# Minibinder edits against a Vibrio mangrovi GIY-YIG domain-containing protein

Target sequence: MEMNKFDFMVNGAEISSPSPAIYCLVSMNPRCIYIGQTNSKLGVLGRFSQHLSETSSNTFKQRIRTLFNYDEYTYDSIHGTYFSLPNRECFTSSASDYREAIEGLVQSELISIAAQKKFIVVSRVSKNRLCEQSEIKTLSQAVVEKFGKFLRCF

Starting binder: MSLEELISLYEKGEYDKAFKNAYRVYMEADDDESWDILVEVQAAVLRGDKKAAVEALERLVKYAEEKSQ

Folding the sequences together gives this model.
């Protein structure tokens, strides 16, 4: 019996720990990115696993299938990064509105950066009035800086 | 799909269907100009600017039609 083997690297202890985060998944074919938020008990790594699975939580694949008209999507190269948010009630809340406000600003601000590398932003979240708060804008700028640096590698 | 139908989808808030069809229009032209217009459509939709999105959609369809002649 022959099994394919792959290797991966985990940087940052938070990826598998419960903490609020904004994350970015990158598909190389089709070239697109998904910006999301999570406060999962299994961390960002757990959320990435859901996205790459064939469960109903695989929103990344669902968005690709919808927007690029794939009957079946089988990825061949996926990259990911994340940004841990402050561990405070507004960011850990089950309502997720503070995380979604950051998510929406990051999605908006990344469109032109991603387009320079021929990536389409496939994620979307509804407009959220919390995006006008100064702390939300400041955190979103930090996320955009980190994810922008990440996208320049492709 | 006609330009009128595509704009109607955006005005109804059916953004995924509208984008899927706009992406097909881009694929027909398959060049840097149509790509840049498609990006303008997406940016306008994400910021909630329906007028800008419709204007970019009109430019995309007209550009692709002119190129196909």
């Amino acid at each position: 019996m022959e099994m394919n083997k792959f290797d991966f690297m985990v940087n940052g202890a938070e990826i598998s720990s419960p903490s609020p985060a904004i994350y970015c998944l990158v598909s190389m074919n089709p070239r697109c990115i998904y910006i999301g938020q999570t406060n999962s008990k299994l961390g960002v790594l757990g959320r990435f696993s859901q996205h790459l699975s064939e469960t109903s939580s695989n929103t990344f694949k669902q968005r690709i299938r919808t927007l690029f008209n794939y009957d079946e999507y089988t990825y061949d190269s996926i990259h990911g990064t994340y940004f841990s948010l402050p561990n405070r009630e507004c960011f850990t809340s089950s309502a997720s509105d503070y995380r979604e406000a950051i998510e929406g600003l990051v999605q908006s601000e990344l469109i032109s950066i991603a387009a320079q590398k021929k990536f389409i932003v496939v994620s979307r979240v509804s407009k959220n009035r919390l995006c006008e708060q100064s702390e939300i804008k400041t955190l979103s700028q930090a996320v955009v800086e980190k994810f922008g640096k990440f996208l320049r590698c492709f | 799909m006609s330009l009128e139908e595509l704009i109607s989808l955006y005005e109804k808030g059916e953004y995924d269907k509208a984008f899927k069809n706009a992406y097909r229009v881009y694929m027909e032209a398959d060049d840097d100009e149509s790509w840049d217009i498609l990006v303008e459509v997406q940016a306008a939709v994400l910021r909630g600017d329906k007028k800008a999105a419709v204007e970019a959609l009109e430019r995309l369809v007209k550009y692709a039609e002119e190129k196909s002649q």

All structures and all gains, losses and ties described here were computed, not measured.

## Q to L at position 42, L to F at position 46

The first candidate made two edits in helix 3 of the starting binder, which had no reliable placement on the target and thus no assignable contacts. The predicted effect was neutral, and the start remained the baseline. Placement was still uncertain.

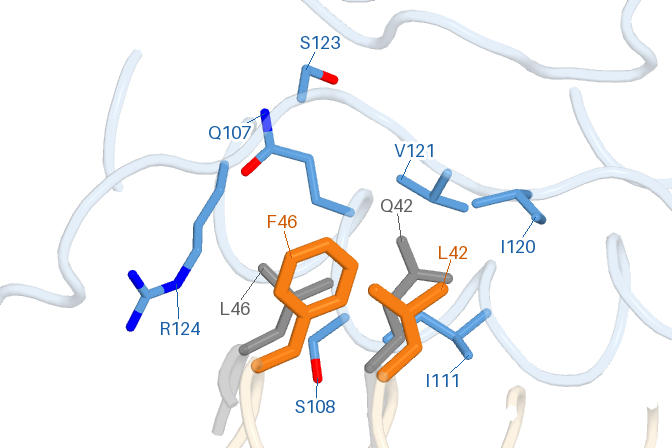
Edits to L42 and F46 (old side chains gray, new orange), with target Q107, S108, I111, I120, V121, S123 and R124 (blue). Each close-up shows one of several predicted models, with close polar atoms joined by dashes; only those that persist from model to model count as bonds in the text.

## D to S at position 16

Serine replaced the binder's acidic D16 in helix 2, whose partners were unknown. The edit was expected to hurt and was dropped. No dependable pose emerged to explain why.

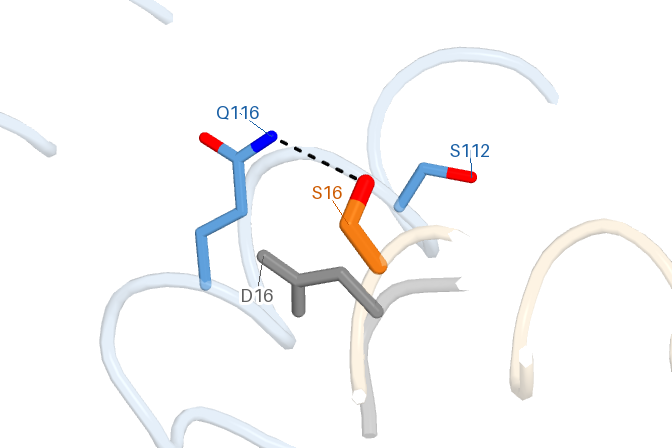
The edit to S16 near target S112 and Q116, with the old binder overlaid on the new pose.

## D to K at position 16

Lysine reversed the charge of the same unplaced aspartate. This candidate was predicted to bind more weakly, so D16 stayed. Its placement was too uncertain to suggest a cause.

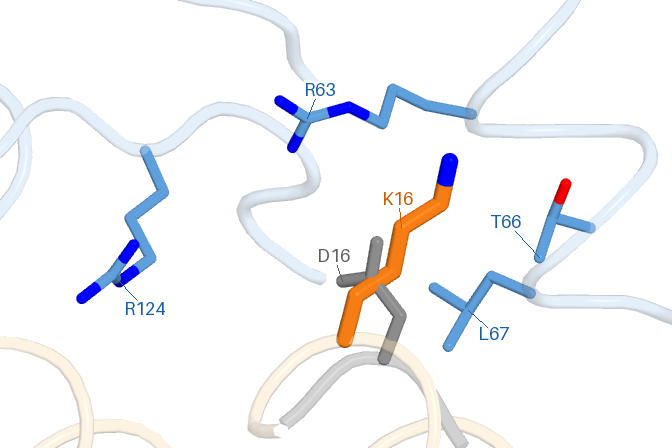
The edit to K16, with target R63, T66, L67 and R124.

## Y to W at position 15

The binder's Y15, in helix 2 and without assignable contacts, became a larger aromatic residue. Predicted binding hardly changed, and the baseline stood. The pose remained unresolved.

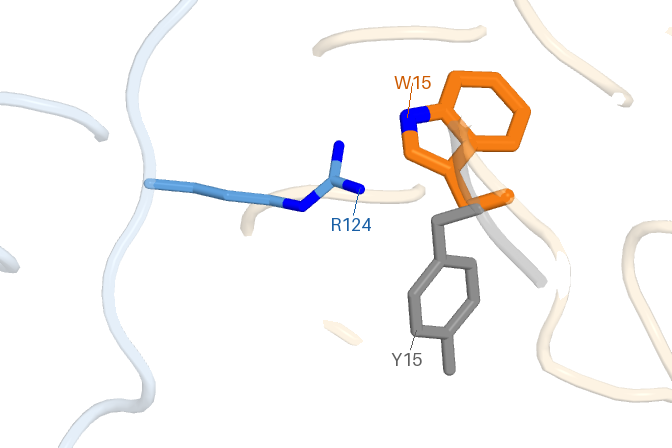
The edit to W15 beside target R124.

## D to P at position 16, Y to K at position 23

Neither of these helix 2 residues had known partners. Replacing both was expected to give a weaker binder, and neither edit was kept. Without a trustworthy pose, the reason was unclear.

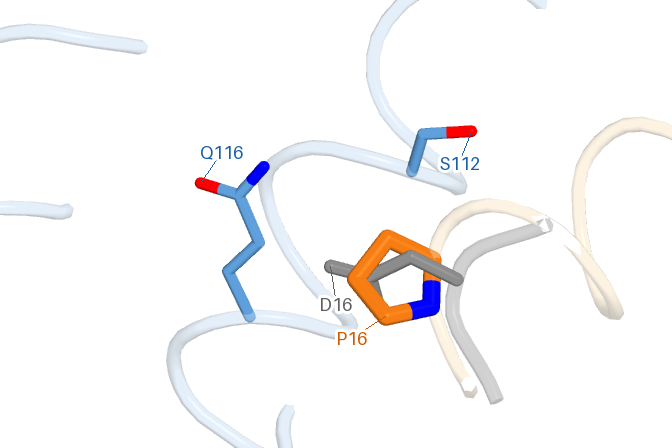
The edit to P16 near target S112 and Q116, with the old binder overlaid on the new pose.

## K to L at position 20

Leucine removed the charge of the binder's K20, another helix 2 residue with undefined contacts. The predicted effect was negative, and lysine stayed. Again there was no reliable interface to interpret.

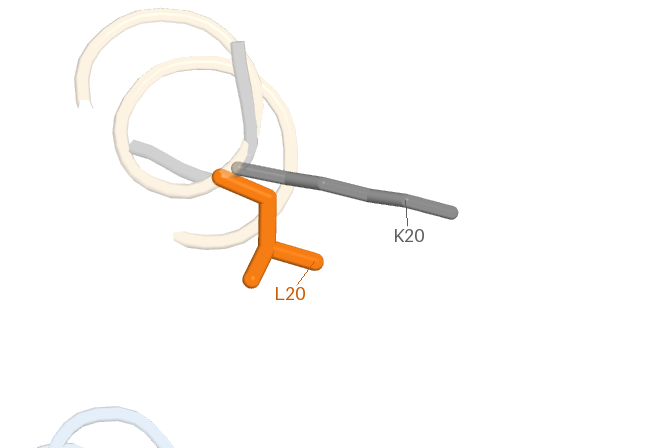
The edit to L20, with the old binder overlaid on the new pose and no target residue nearby.

## L to Y at position 46

Tyrosine replaced the binder's L46, which had no established partners. The candidate was predicted to bind far more tightly and became the baseline.

The binder now had a well-defined pose. From helix 3, Y46 lay against target Q107, S108, I111, V121, S123 and R124, and hydrogen-bonded to the backbone of V121 and S123. Tyrosine probably suited this meeting of helix and loop because its ring could cover nonpolar surface while its hydroxyl engaged exposed backbone. Phenylalanine, which lacks the hydroxyl, had brought no such gain, although it was tried only alongside an edit at position 42.

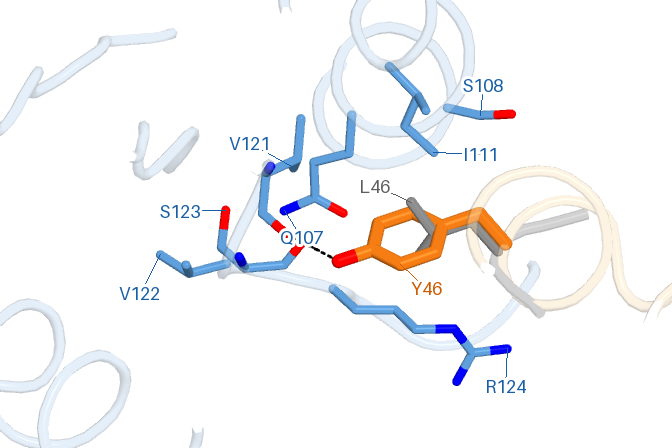
The edit to Y46 among target Q107, S108, I111 and V121 through R124.

## E to A at position 5

Alanine replaced the binder's E5, a helix 1 residue with no persistent target contact. Binding was expected to stay about the same, and the edit was not kept. A5 made no lasting contact either, which likely explained the tie.

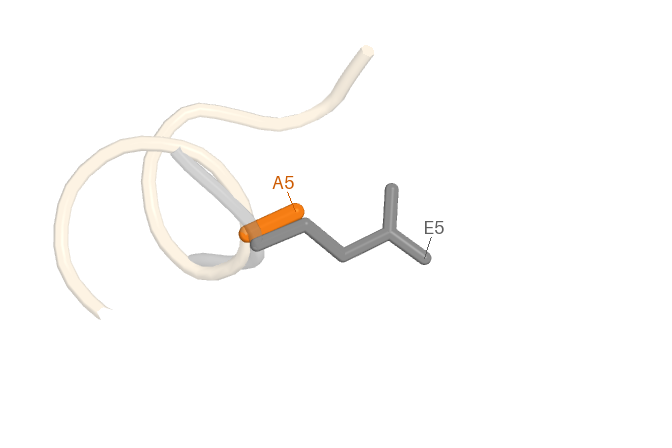
The edit to A5, with no target residue nearby.

## F to D at position 19, W to Y at position 35

The binder's F19 had rested against target L67 and I120. Its W35 had contacted target A115, K118 and I120, with a hydrogen bond to the A115 backbone. The two edits were expected to hurt greatly and were discarded. The defined pose was lost. A charge against nonpolar side chains, a smaller ring at position 35, or both could have been responsible.

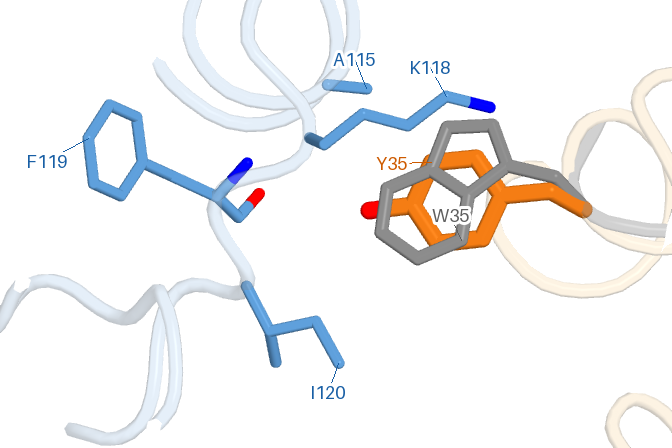
The edit to Y35, overlaid on the earlier pose, with target A115, K118, F119 and I120.

## Y to H at position 15

Histidine replaced the binder's Y15, which leaned on target R124. The predicted effect was about neutral, so tyrosine remained. H15 hydrogen-bonded to R124 instead, apparently trading one interaction for another of similar worth.

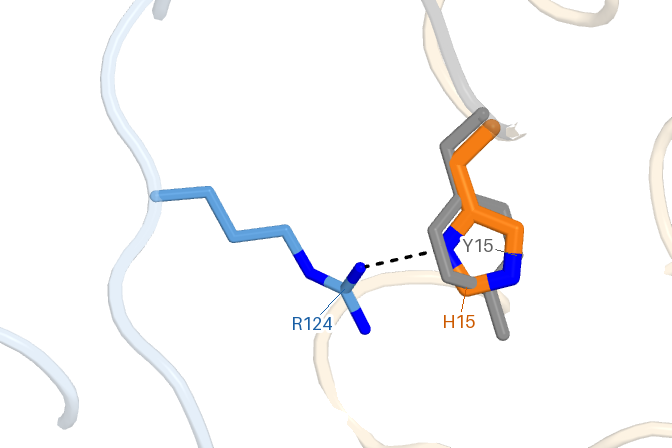
The edit to H15 beside target R124.

## Q to W at position 42

The binder's Q42 had touched target I111 and hydrogen-bonded to the V121 backbone. With tryptophan there, the candidate was predicted to bind far more weakly and was set aside.

W42 kept both interactions and added packing against target I120 and V121. Elsewhere, however, binder D32 lost its salt bridge to target K118, and binder W35 lost its hydrogen bond and packing with target A115. W35 now met target R31 and F68, and binder F19 also reached F68. The bulky ring seemed to have shifted the binder, costing more than the new contacts returned.

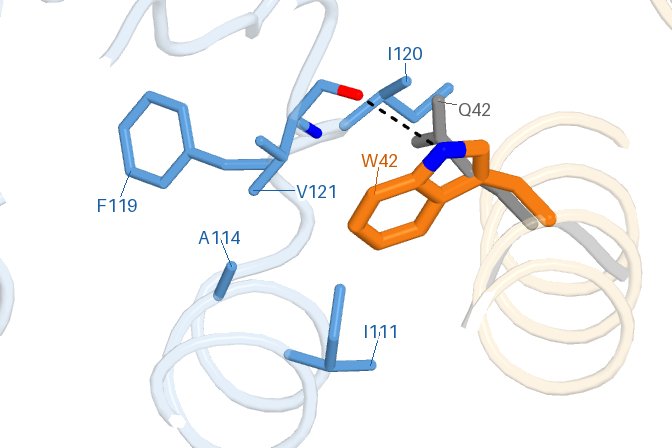
The edit to W42 near target I111, A114 and F119 through V121, with the old binder overlaid on the new pose.

## R to K at position 24, Y to L at position 46

The binder's R24 had no stable partner, whereas its Y46 bridged the target's helix and loop. The predicted effect of editing both was strongly negative, and the baseline stood. The binder could no longer be placed reliably, most likely because Y46 was gone, since the start had also carried leucine and lacked a defined pose.

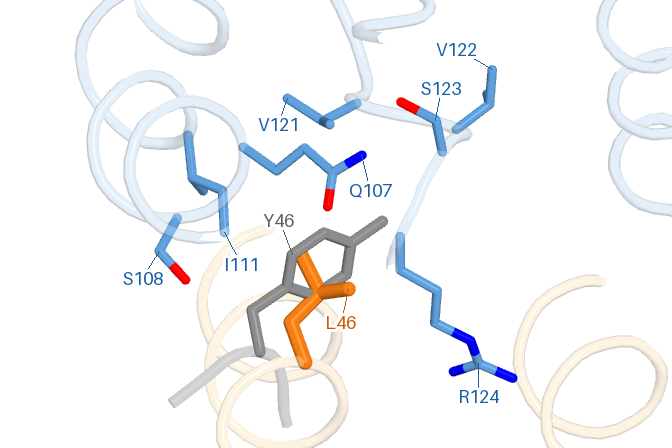
The edit to L46 among target Q107, S108, I111 and V121 through R124.

## A to P at position 43, Y to M at position 46, R to V at position 47

Near the binder's closely packed Y46, A43 had only grazed target I111, and R47 had brushed target S108 and K127. This candidate was expected to be a much weaker binder and was dropped. P43 sat against I111, but M46 made only glancing contact with target R63, S123 and V125, as V47 did with K127. Losing the tyrosine's hydrogen bonds and packing probably mattered, and proline may also have strained helix 3.

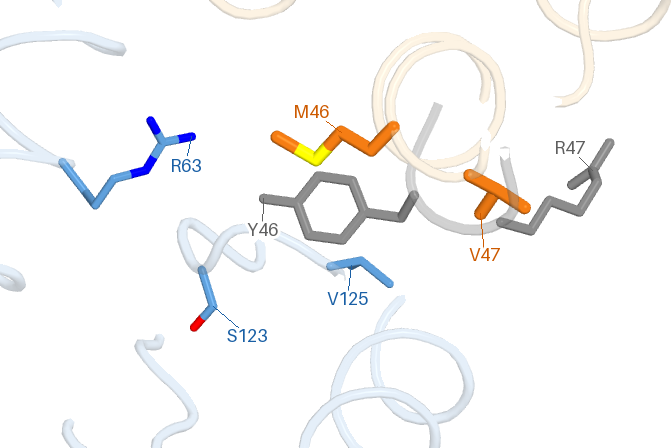
Edits to M46 and V47 near target R63, S123 and V125, with the old binder overlaid on the new pose.

## K to R at position 20, E to R at position 58

The binder's K20 had touched and hydrogen-bonded to target N69, while its E58, in helix 4, had no lasting contact. The candidate was predicted to bind more tightly, and both edits entered the baseline.

R20 hydrogen-bonded to the target's T66 backbone and lay along T66, L67 and N69. Binder W35 also gained contact with target F119. R58 found no steady partner, so arginine's longer reach at position 20 was the likelier cause, though neither edit was tested alone.

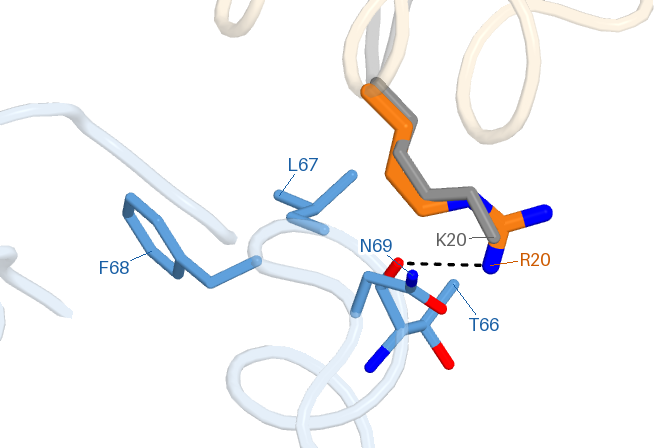
The edit to R20, with target T66, L67, F68 and N69.

## D to G at position 30, D to S at position 36, V to I at position 39

The binder's V39, in helix 3, had rested on target A115. Neither its loop residue D30 nor D36 in helix 3 had consistently touched the target. The predicted effect was positive, and this candidate became the baseline.

I39 still contacted A115, and G30 and S36 remained unengaged, so the contacts did not explain the gain. Fuller packing by isoleucine or a more relaxed loop was possible, but no single edit could be credited.

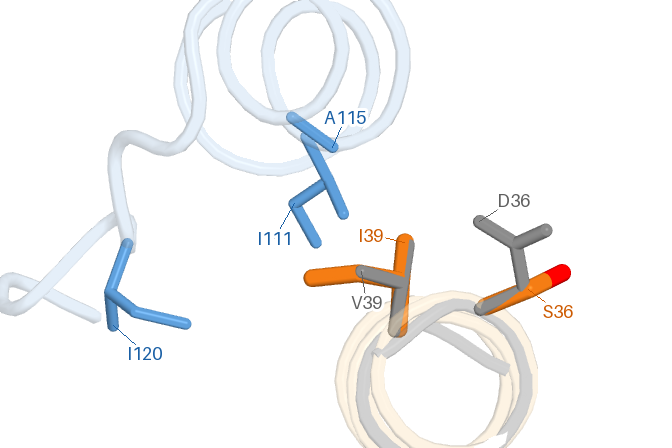
Edits to I39 and S36, with target I111, A115 and I120.

## Y to P at position 23

Proline replaced the binder's Y23, which lay against target F68. The edit was expected to hurt severely and was rejected. No reliable pose remained. Proline removed an aromatic contact and, lacking a backbone NH, may have disrupted helix 2.

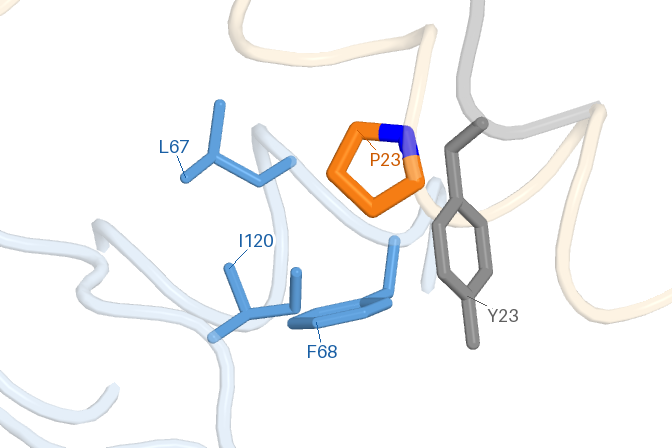
The edit to P23, overlaid on the earlier pose, with target L67, F68 and I120.

## S to A at position 34, Q to W at position 42, Y to L at position 46

The binder's S34 had no regular partner, while its Q42 and Y46 both engaged target I111 and the V121 backbone. The candidate was predicted to bind much more weakly, leaving the baseline unchanged.

A34 stayed unengaged, and W42 kept the V121 bond but lay against target L67. L46 touched target I111 and V125 without hydrogen bonds. Target R124 lost its contacts with binder Y15 and V45 while gaining a salt bridge to binder D16, and binder F19 reached target F68. The earlier candidates suggested that both W42 and L46 contributed to the loss.

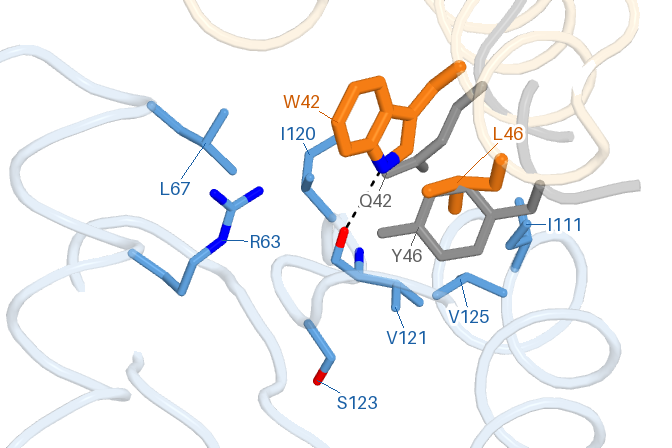
Edits to W42 and L46, with target R63, L67, I111, I120, V121, S123 and V125.

## Q to W at position 42, R to K at position 47

The binder's Q42 had held target I111 and the V121 backbone, and its R47 had just skimmed target K127. This pair of edits was expected to yield a far weaker binder and was not kept. W42 retained the hydrogen bond but packed against target I120, K47 lightly touched target I111 and S112, and binder W35 lost target F119. Tryptophan's bulk was again the probable cause.

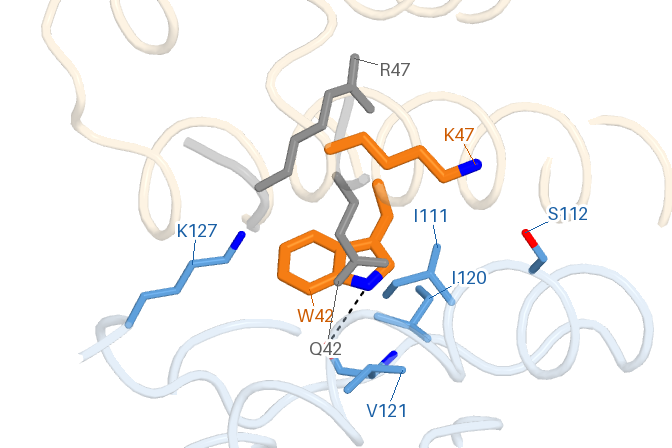
Edits to W42 and K47, with target I111, S112, I120, V121 and K127.

## The final design and what the target favored

The best design carried R20, G30, S36, I39, Y46 and R58, and was predicted to bind far more tightly than the start, with a confidently modelled interface.

Final binder: MSLEELISLYEKGEYDKAFRNAYRVYMEAGDDESWSILIEVQAAVYRGDKKAAVEALRRLVKYAEEKSQ

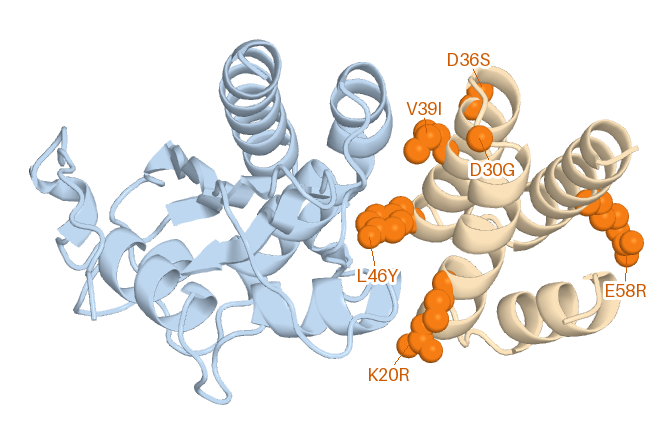
The final complex, with the target pale blue, the binder pale orange and side chains changed from the start as orange spheres.

Above all, the predictions favored tyrosine at binder position 46, combining ring packing with hydrogen bonds to the target's V121 and S123 backbone. Nearby, they favored a slim, polar glutamine at 42, while binder V45 made a backbone hydrogen bond to target R124. Tyrosine or histidine at 15 served about equally against that arginine.

The binder's aromatic F19, Y23 and W35, with aliphatic I39, covered the target's nonpolar L67, F68, A115, F119 and I120. Among the charged residues, binder D16 and D32 paired with target R63 and K118, respectively, and binder R20 reached the target's T66 backbone. R20 and I39 were favored only as parts of combined edits.

The predictions argued against tryptophan at 42 and proline at 23 and, less directly, against leucine or methionine at 46, removing the acid at 16, leucine at 20, or replacing F19 and W35 together.